Substitutions in a minibinder against RhaS

The target was the HTH-type transcriptional activator RhaS from Gammaproteobacteria.

Target sequence: MSGSIDISQLLGNSAYGRPEHDHSRQVLTLLIETEQAIHCDPNIASTYLNKAISLLADEDQRKHSSHKYRGGLAGWQILRVDTFVNEHINHCIRTTELASLLGLSVSHFSHAFKKKTGMTPMTYVAAARVDAARRFMLCSANSLSEVALSHGFCDQSHFCRVFKRETGFSPQSWRKLHAPNARLQTT

Starting binder: SSYEYFLELFEKMAKILEENDPKEGEKRVKKLLKRFGFHDPKLVEILIRIAKLIVRLFKKFSQ

Structure prediction before any mutation:
């Protein structure tokens, strides 16, 4: 438990049943009611907001189940991939592993993932690694070789190439610009 | 379920909105939503409005 906001506890139980089939108008009404109640009765505001979320989820589930190939992957599938990538950032990640995570062939997964996200799976992984490395370099003076290996890159040369592609800067230039006083920790 | 997926999505959006000023937060949330396949501008606006309300509610319950 990383200290994330517990939205389920915040919103509490929903007292309202499932509304009519025209969800768009009802969602907007519930948001207005939430906004009006939020200062004086936040428990009621939570109830209205939870209902609005439930309506959106119901419409999304209905829409998703009626389309076989159209839209590619579902949002929960992207979320599962994102979670896996971030949990395994410092290890080898292969497209086959990501496809297996979702129970799809590599070909189907690669096509659907790019259609949905605009990125190939390996470009997505590289971007996640660069983002993690960037955050790490803000607070550490570890050598670029150490940063590369601890973030899943083969070596420093590979890391620098990908980092520049993703950020427009070499890692050394980026660190000088954004973390000029970082010092080596004896770790 | 789709409901649990939306709760996780809103949790990510709320974190971004809390960590950034309003303009940068909204920009980052729009990028996140596009990546998760939300391209309809009207739906995106609704999702962002919900995430902002979630942040406001957290503040009320945290006081």
């Amino acid at each position: 438990m990383s200290g994330s906001i517990d939205i389920s506890q915040l919103l509490g139980n929903s007292a309202y049943g499932r509304p009519e089939h025209d969800h768009s108008r009802q969602v907007l009404t519930l948001l207005i009611e939430t906004e009006q109640a939020i200062h004086c009765d936040p428990n009621i505001a939570s109830t209205y907001l939870n209902k609005a979320i439930s309506l959106l989820a119901d419409e999304d589930q209905r829409k998703h189940s009626s389309h076989k190939y159209r839209g590619g992957l579902a949002g929960w599938q992207i979320l599962r991939v994102d979670t896996f990538v971030n949990e395994h950032i410092n290890h080898c990640i292969r497209t086959t592993e990501l496809a297996s995570l979702l129970g799809l062939s590599v070909s189907h997964f690669s096509h659907a993932f790019k259609k949905k996200t605009g990125m190939t799976p390996m470009t997505y992984v590289a971007a996640a690694r660069v983002d993690a490395a960037r955050r790490f370099m803000l607070c550490s003076a570890n050598s670029l070789s150490e940063v590369a290996l601890s973030h899943g890159f083969c070596d420093q040369s590979h890391f620098c190439r990908v980092f520049k592609r993703e950020t427009g800067f070499s890692p050394q230039s980026w660190r000088k610009l954004h973390a000029p006083n970082a010092r080596l920790q004896t770790t | 379920s789709s409901y649990e997926y939306f709760l996780e999505l809103f949790e990510k959006m709320a974190k971004i909105l809390e960590e950034n000023d309003p303009k940068e937060g909204e920009k980052r949330v729009k990028k996140l939503l596009k990546r998760f396949g939300f391209h309809d501008p009207k739906l995106v606006e609704i999702l962002i409005r919900i995430a902002k309300l979630i942040v406001r509610l957290f503040k009320k319950f945290s006081q």

All structures and binding effects here are model predictions, and experiments might show something different.

Round 1 changed the binder from Y to R at position 3, R to F at 49 and F to Q at 58. Y3 had hydrogen-bonded to target N50, R49 had paired with target E35, and F58 had no lasting contact. Predicted binding was unchanged, and the starting design stayed. R3 still bonded to N50, while binder R56 took over the E35 salt bridge, perhaps compensating for the uncharged F49.

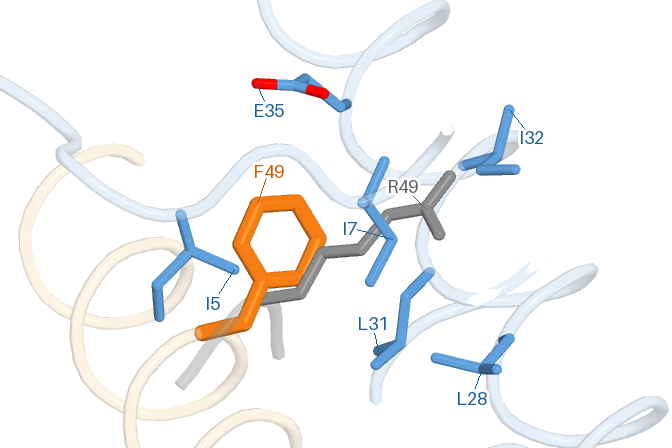
R to F at position 49 near target L31 and E35, with the old side chain gray, the new one orange and target residues blue. Dashes in these pictures mark polar contacts in a single prediction; a bond that most other predictions lack is treated as absent in the text.

Round 2 tried Y to H at position 5, where tyrosine had lain against target G75, W76 and L79. The calculation favored it, making this the best design so far. Histidine touched only W76, suggesting that a smaller polar side chain fitted better there.

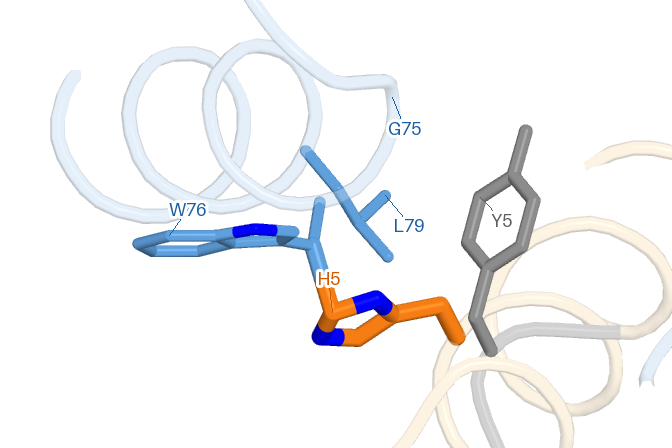
Y to H at position 5, with target G75, W76 and L79.

Round 3 combined H to Q at position 5, K to M at 42 and F to R at 61. H5 had touched target W76, K42 nothing consistently, and F61 target P42, N43 and S46. Predicted binding held level, so none was kept. Q5 still met W76, and R61 hydrogen-bonded to phenylalanine's former partners, apparently an even trade.

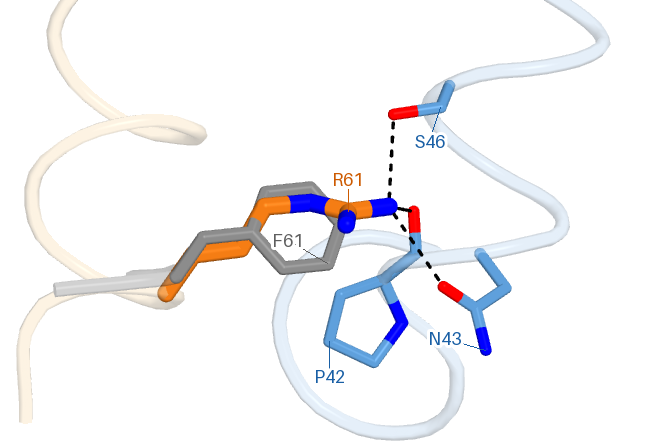
F to R at position 61, with target P42, N43 and S46.

In round 4 came K to M at position 12, F to K at 36 and I to V at 50. K12 had paired with target D82, F36 had covered target I78, L79 and D82, and I50 had met target L31, L49 and I53. The calculation showed no preference, and the set was dropped. K36 supplied the salt bridge that M12 gave up, possibly offsetting the lost packing on I78 and L49.

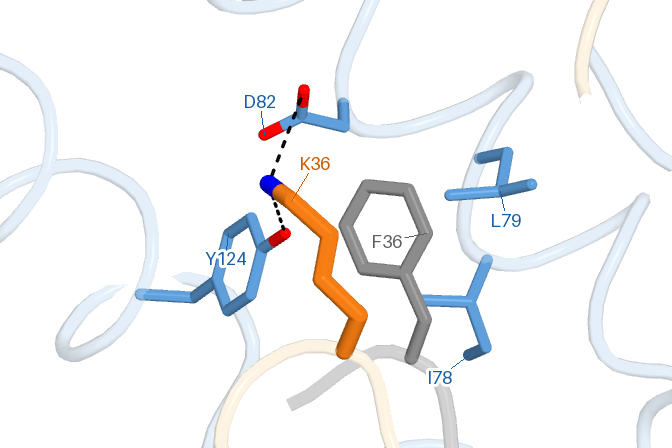
F to K at position 36, with target I78, L79, D82 and Y124.

Round 5 substituted L to D at position 17, in the first helix, which had no regular target contact there. Predicted binding was sharply reduced, and leucine stayed. The complex could not be modelled reliably. A charge replacing a hydrophobic side chain may have disturbed the binder's own fold.

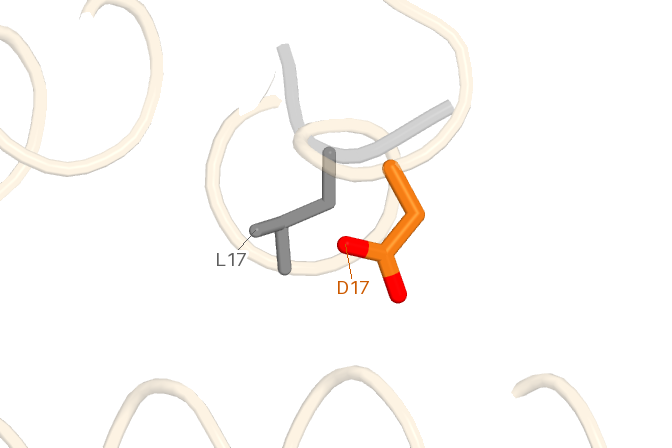
L to D at position 17, laid onto the earlier pose, with no target residue near enough to draw.

Round 6 made F to L at position 6, E to G at 45 and L to A at 57. F6 had rested on target A57 and D60, E45 had no steady partner, and L57 had nestled among target I38, P42, A45, S46 and L49. The calculation strongly disfavored the set, which was discarded. No dependable arrangement emerged. Shrinking two contact residues and putting flexible glycine in a helix could each have contributed.

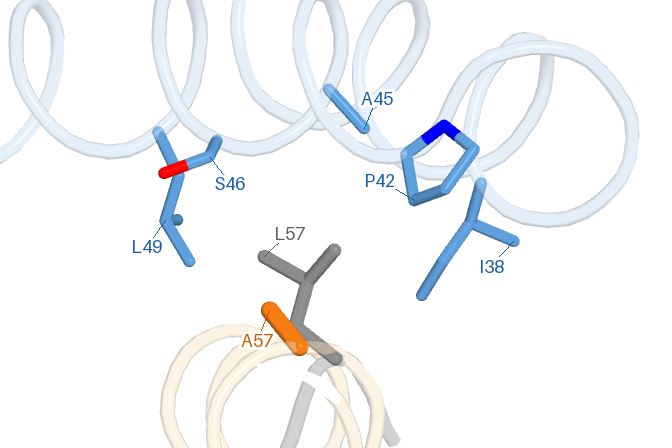
L to A at position 57, laid onto the earlier pose, with target I38, P42, A45, S46 and L49.

Round 7 brought E to M at position 19, E to R at 45 and R to L at 49. Of the old residues, only R49 had been much engaged, with target L31 and E35. Predicted binding was essentially unchanged, and nothing carried forward. L49 kept the L31 contact, and binder R56 again picked up E35, so the charge at 49 seemed replaceable.

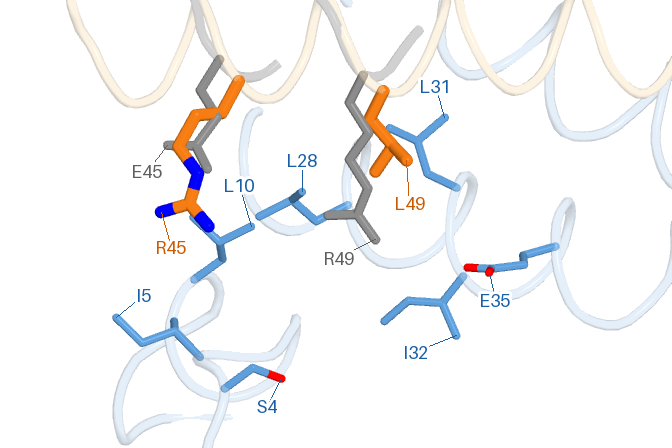
R to L at position 49 and E to R at 45, with target L10, L31 and E35.

Round 8 tested F to L at position 10, F to M at 36 and I to A at 54. F10 had leaned on target I53, F36 on target I78, L79 and D82, and I54 had grazed target L49. Predicted binding fell steeply, and all were abandoned. L10 scarcely reached I53, and M36 made no lasting contact. Smaller residues at 10 and 54 may have loosened the helical bundle, though no substitution was isolated.

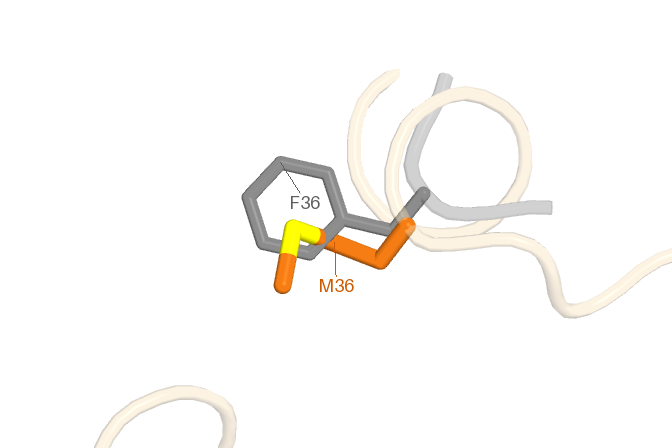
F to M at position 36, with the old binder laid onto the new pose and no target residue near enough to draw.

Round 9 joined R to Y at position 28, F to M at 36 and R to K at 49. R28 had sat near the like charge of target R134, F36 on the target's I78 and L79 patch, and R49 against target L31 and E35. Predicted binding improved, and this became the best design so far. Y28 hydrogen-bonded to target D82 and N86, M36 extended to target G75 and W76, and K49 preserved arginine's contacts. Binder E24 also paired with R134. Relieved repulsion plausibly helped, and methionine alone seemed unlikely to explain round 8.

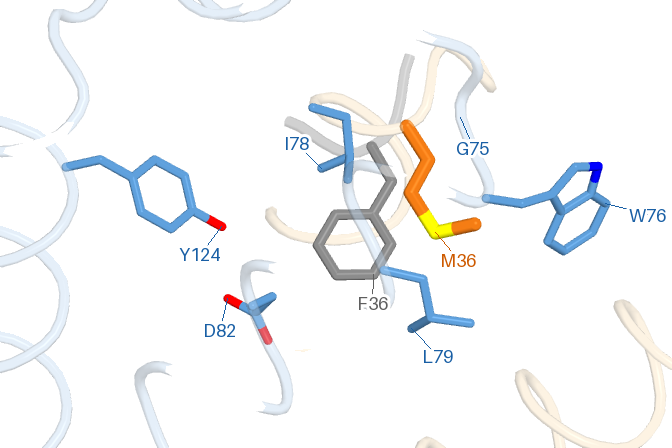
F to M at position 36, with target G75, W76, I78 and L79.

Round 10 took H to Y at position 5, Y to F at 28 and F to R at 58. H5 had hydrogen-bonded to target W76, Y28 to target D82 and N86, and F58 had touched target M1. The combination was disfavored by the calculation and set aside. Y5 only packed, R58 lost contact, and F28, lacking a hydroxyl, shifted toward target R134, L138 and W174. The missing hydrogen bonds were a likely cost.

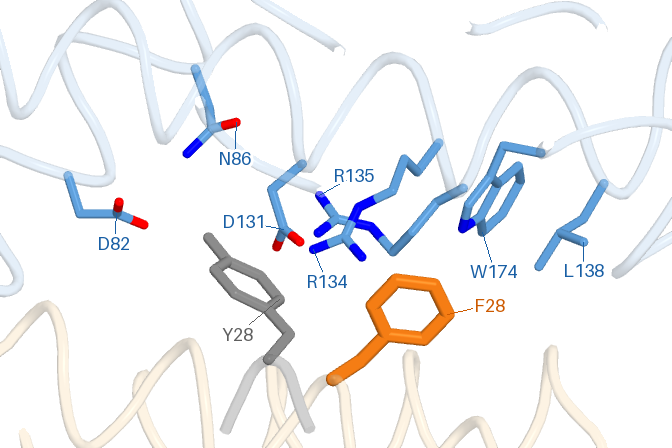
Y to F at position 28, with target D82, N86, R134, L138 and W174.

For round 11, the substitutions were L to Y at position 7, M to K at 36 and K to I at 60. L7 had contacted target I7 and I53, M36 the target patch around W76, and K60 target H39. Predicted binding was reduced, so none stayed. Y7 bonded to target N50, and I60 met target I38 and P42. K36 paired with target D82 but left G75, W76 and I78, perhaps a poor exchange with binder K12 already serving D82.

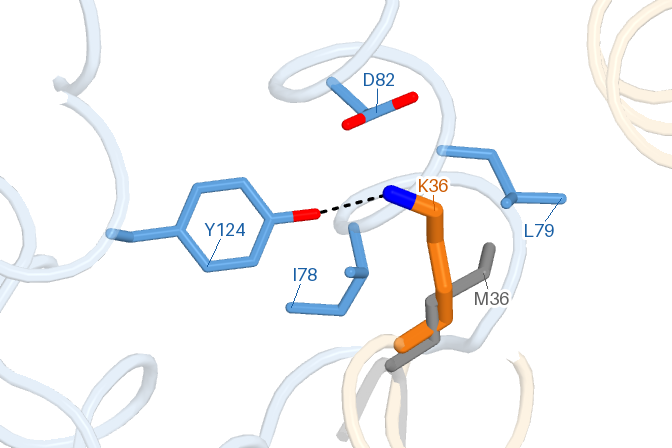
M to K at position 36, with the old binder laid onto the new pose, beside target I78, L79, D82 and Y124.

Round 12 changed G to Q at position 37, a loop residue that had just brushed target K116. The calculation disfavored it, and glycine remained. Q37 bonded to the K116 backbone, but binder E24 lost target R134 and binder Y28 lost its bond to target D82. The loop may have needed glycine's backbone freedom to position the second helix.

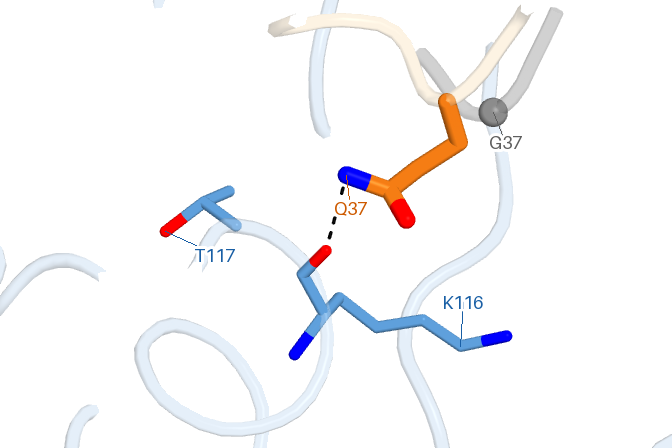
G to Q at position 37, with target K116 and T117.

Round 13 introduced H to Y at position 5, L to S at 7 and K to I at 12. H5 had bonded to target W76, L7 had touched target I7 and I53, and K12 had engaged target L79, D82 and T83. Predicted binding declined, and the set was dropped. Y5 packed without a hydrogen bond, S7 lost contact, and I12 only skimmed L79. Losing the polar links at 5 and 12 probably contributed.

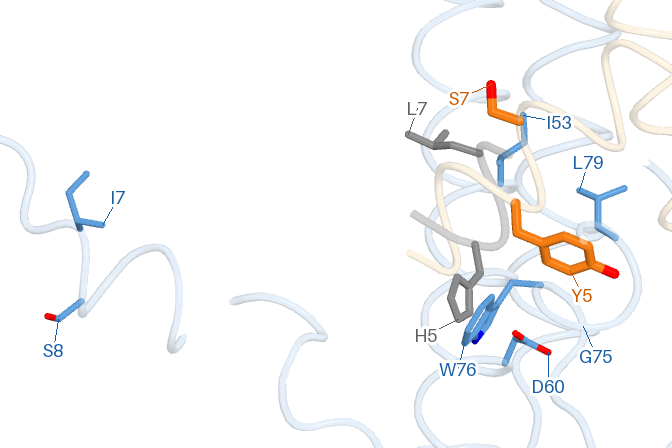
H to Y at position 5 and L to S at 7, with target I53, G75, W76 and L79.

Round 14 comprised Y to F at position 3 and F to L at both 58 and 61. Y3 had bonded to target N50, F58 had met target M1, and F61 target P42 and N43. The calculation heavily disfavored the trio, and it was discarded. F3 kept its packing but not the bond, L58 lost contact, and L61 retained only P42. Binder F6 and L9 also left target W76, hinting at wider loosening.

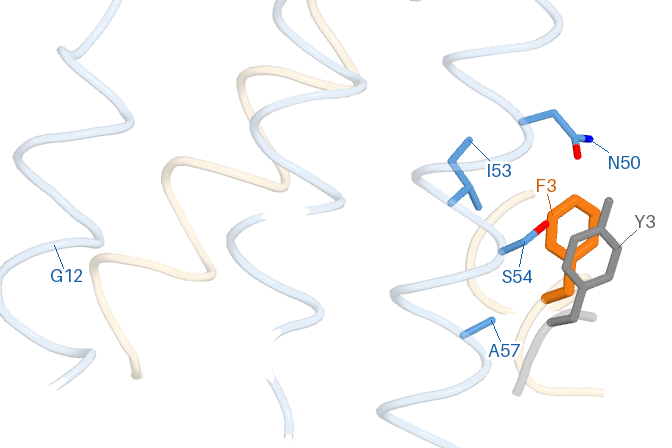
Y to F at position 3, with target N50, I53, S54 and A57.

Round 15 applied L to S at position 7, K to E at 27 and K to I at 60. L7 had touched target I7 and I53, K27 nothing steadily, and K60 target H39. Predicted binding improved, and all three were kept. S7 made no lasting contact, E27 just reached target R134, and I60 settled on target I38 and P42. Better charge matching and hydrophobic packing may have helped, although S7 and I60 had each appeared in disfavored sets. Binder Y3 lost its bond to target N50, so that bond seemed dispensable.

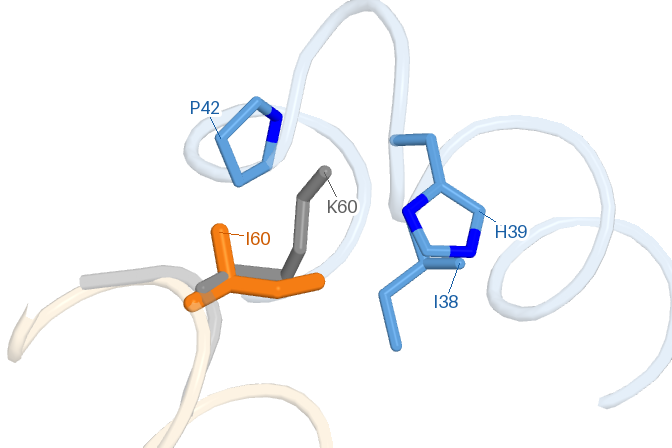
K to I at position 60, with target I38, H39 and P42.

The design from round 15 was the best overall, with a confidently modelled interface and predicted binding greatly improved over the start.

Final binder: SSYEHFSELFEKMAKILEENDPKEGEEYVKKLLKRMGFHDPKLVEILIKIAKLIVRLFKIFSQ

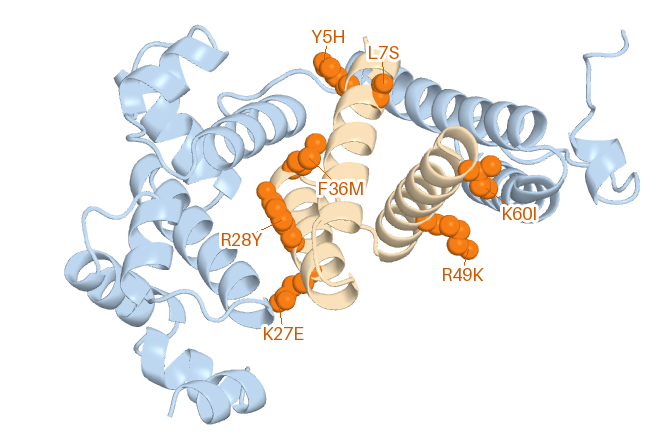
The final complex, with the target pale blue, the binder pale orange and side chains differing from the start as orange spheres.

The predictions favored hydrophobic coverage of two target surfaces. Binder I50, L53, L57, I60 and F61 lined the stretch from target L31 to L49, with binder Y3, F6 and F10 continuing over target I53 and A57. Binder L9 and M36 covered target W76 and L79, with the compact, polar H5 alongside.

Around those patches, the calculation favored complementary polar groups: binder K12 and Y28 for target D82, an acidic residue at 24 for target R134, and a basic one at 49 or 56 for target E35. It disfavored aspartate at 17, tyrosine at 5, glutamine replacing the loop glycine at 37, and combinations that shrank several large hydrophobic side chains at once.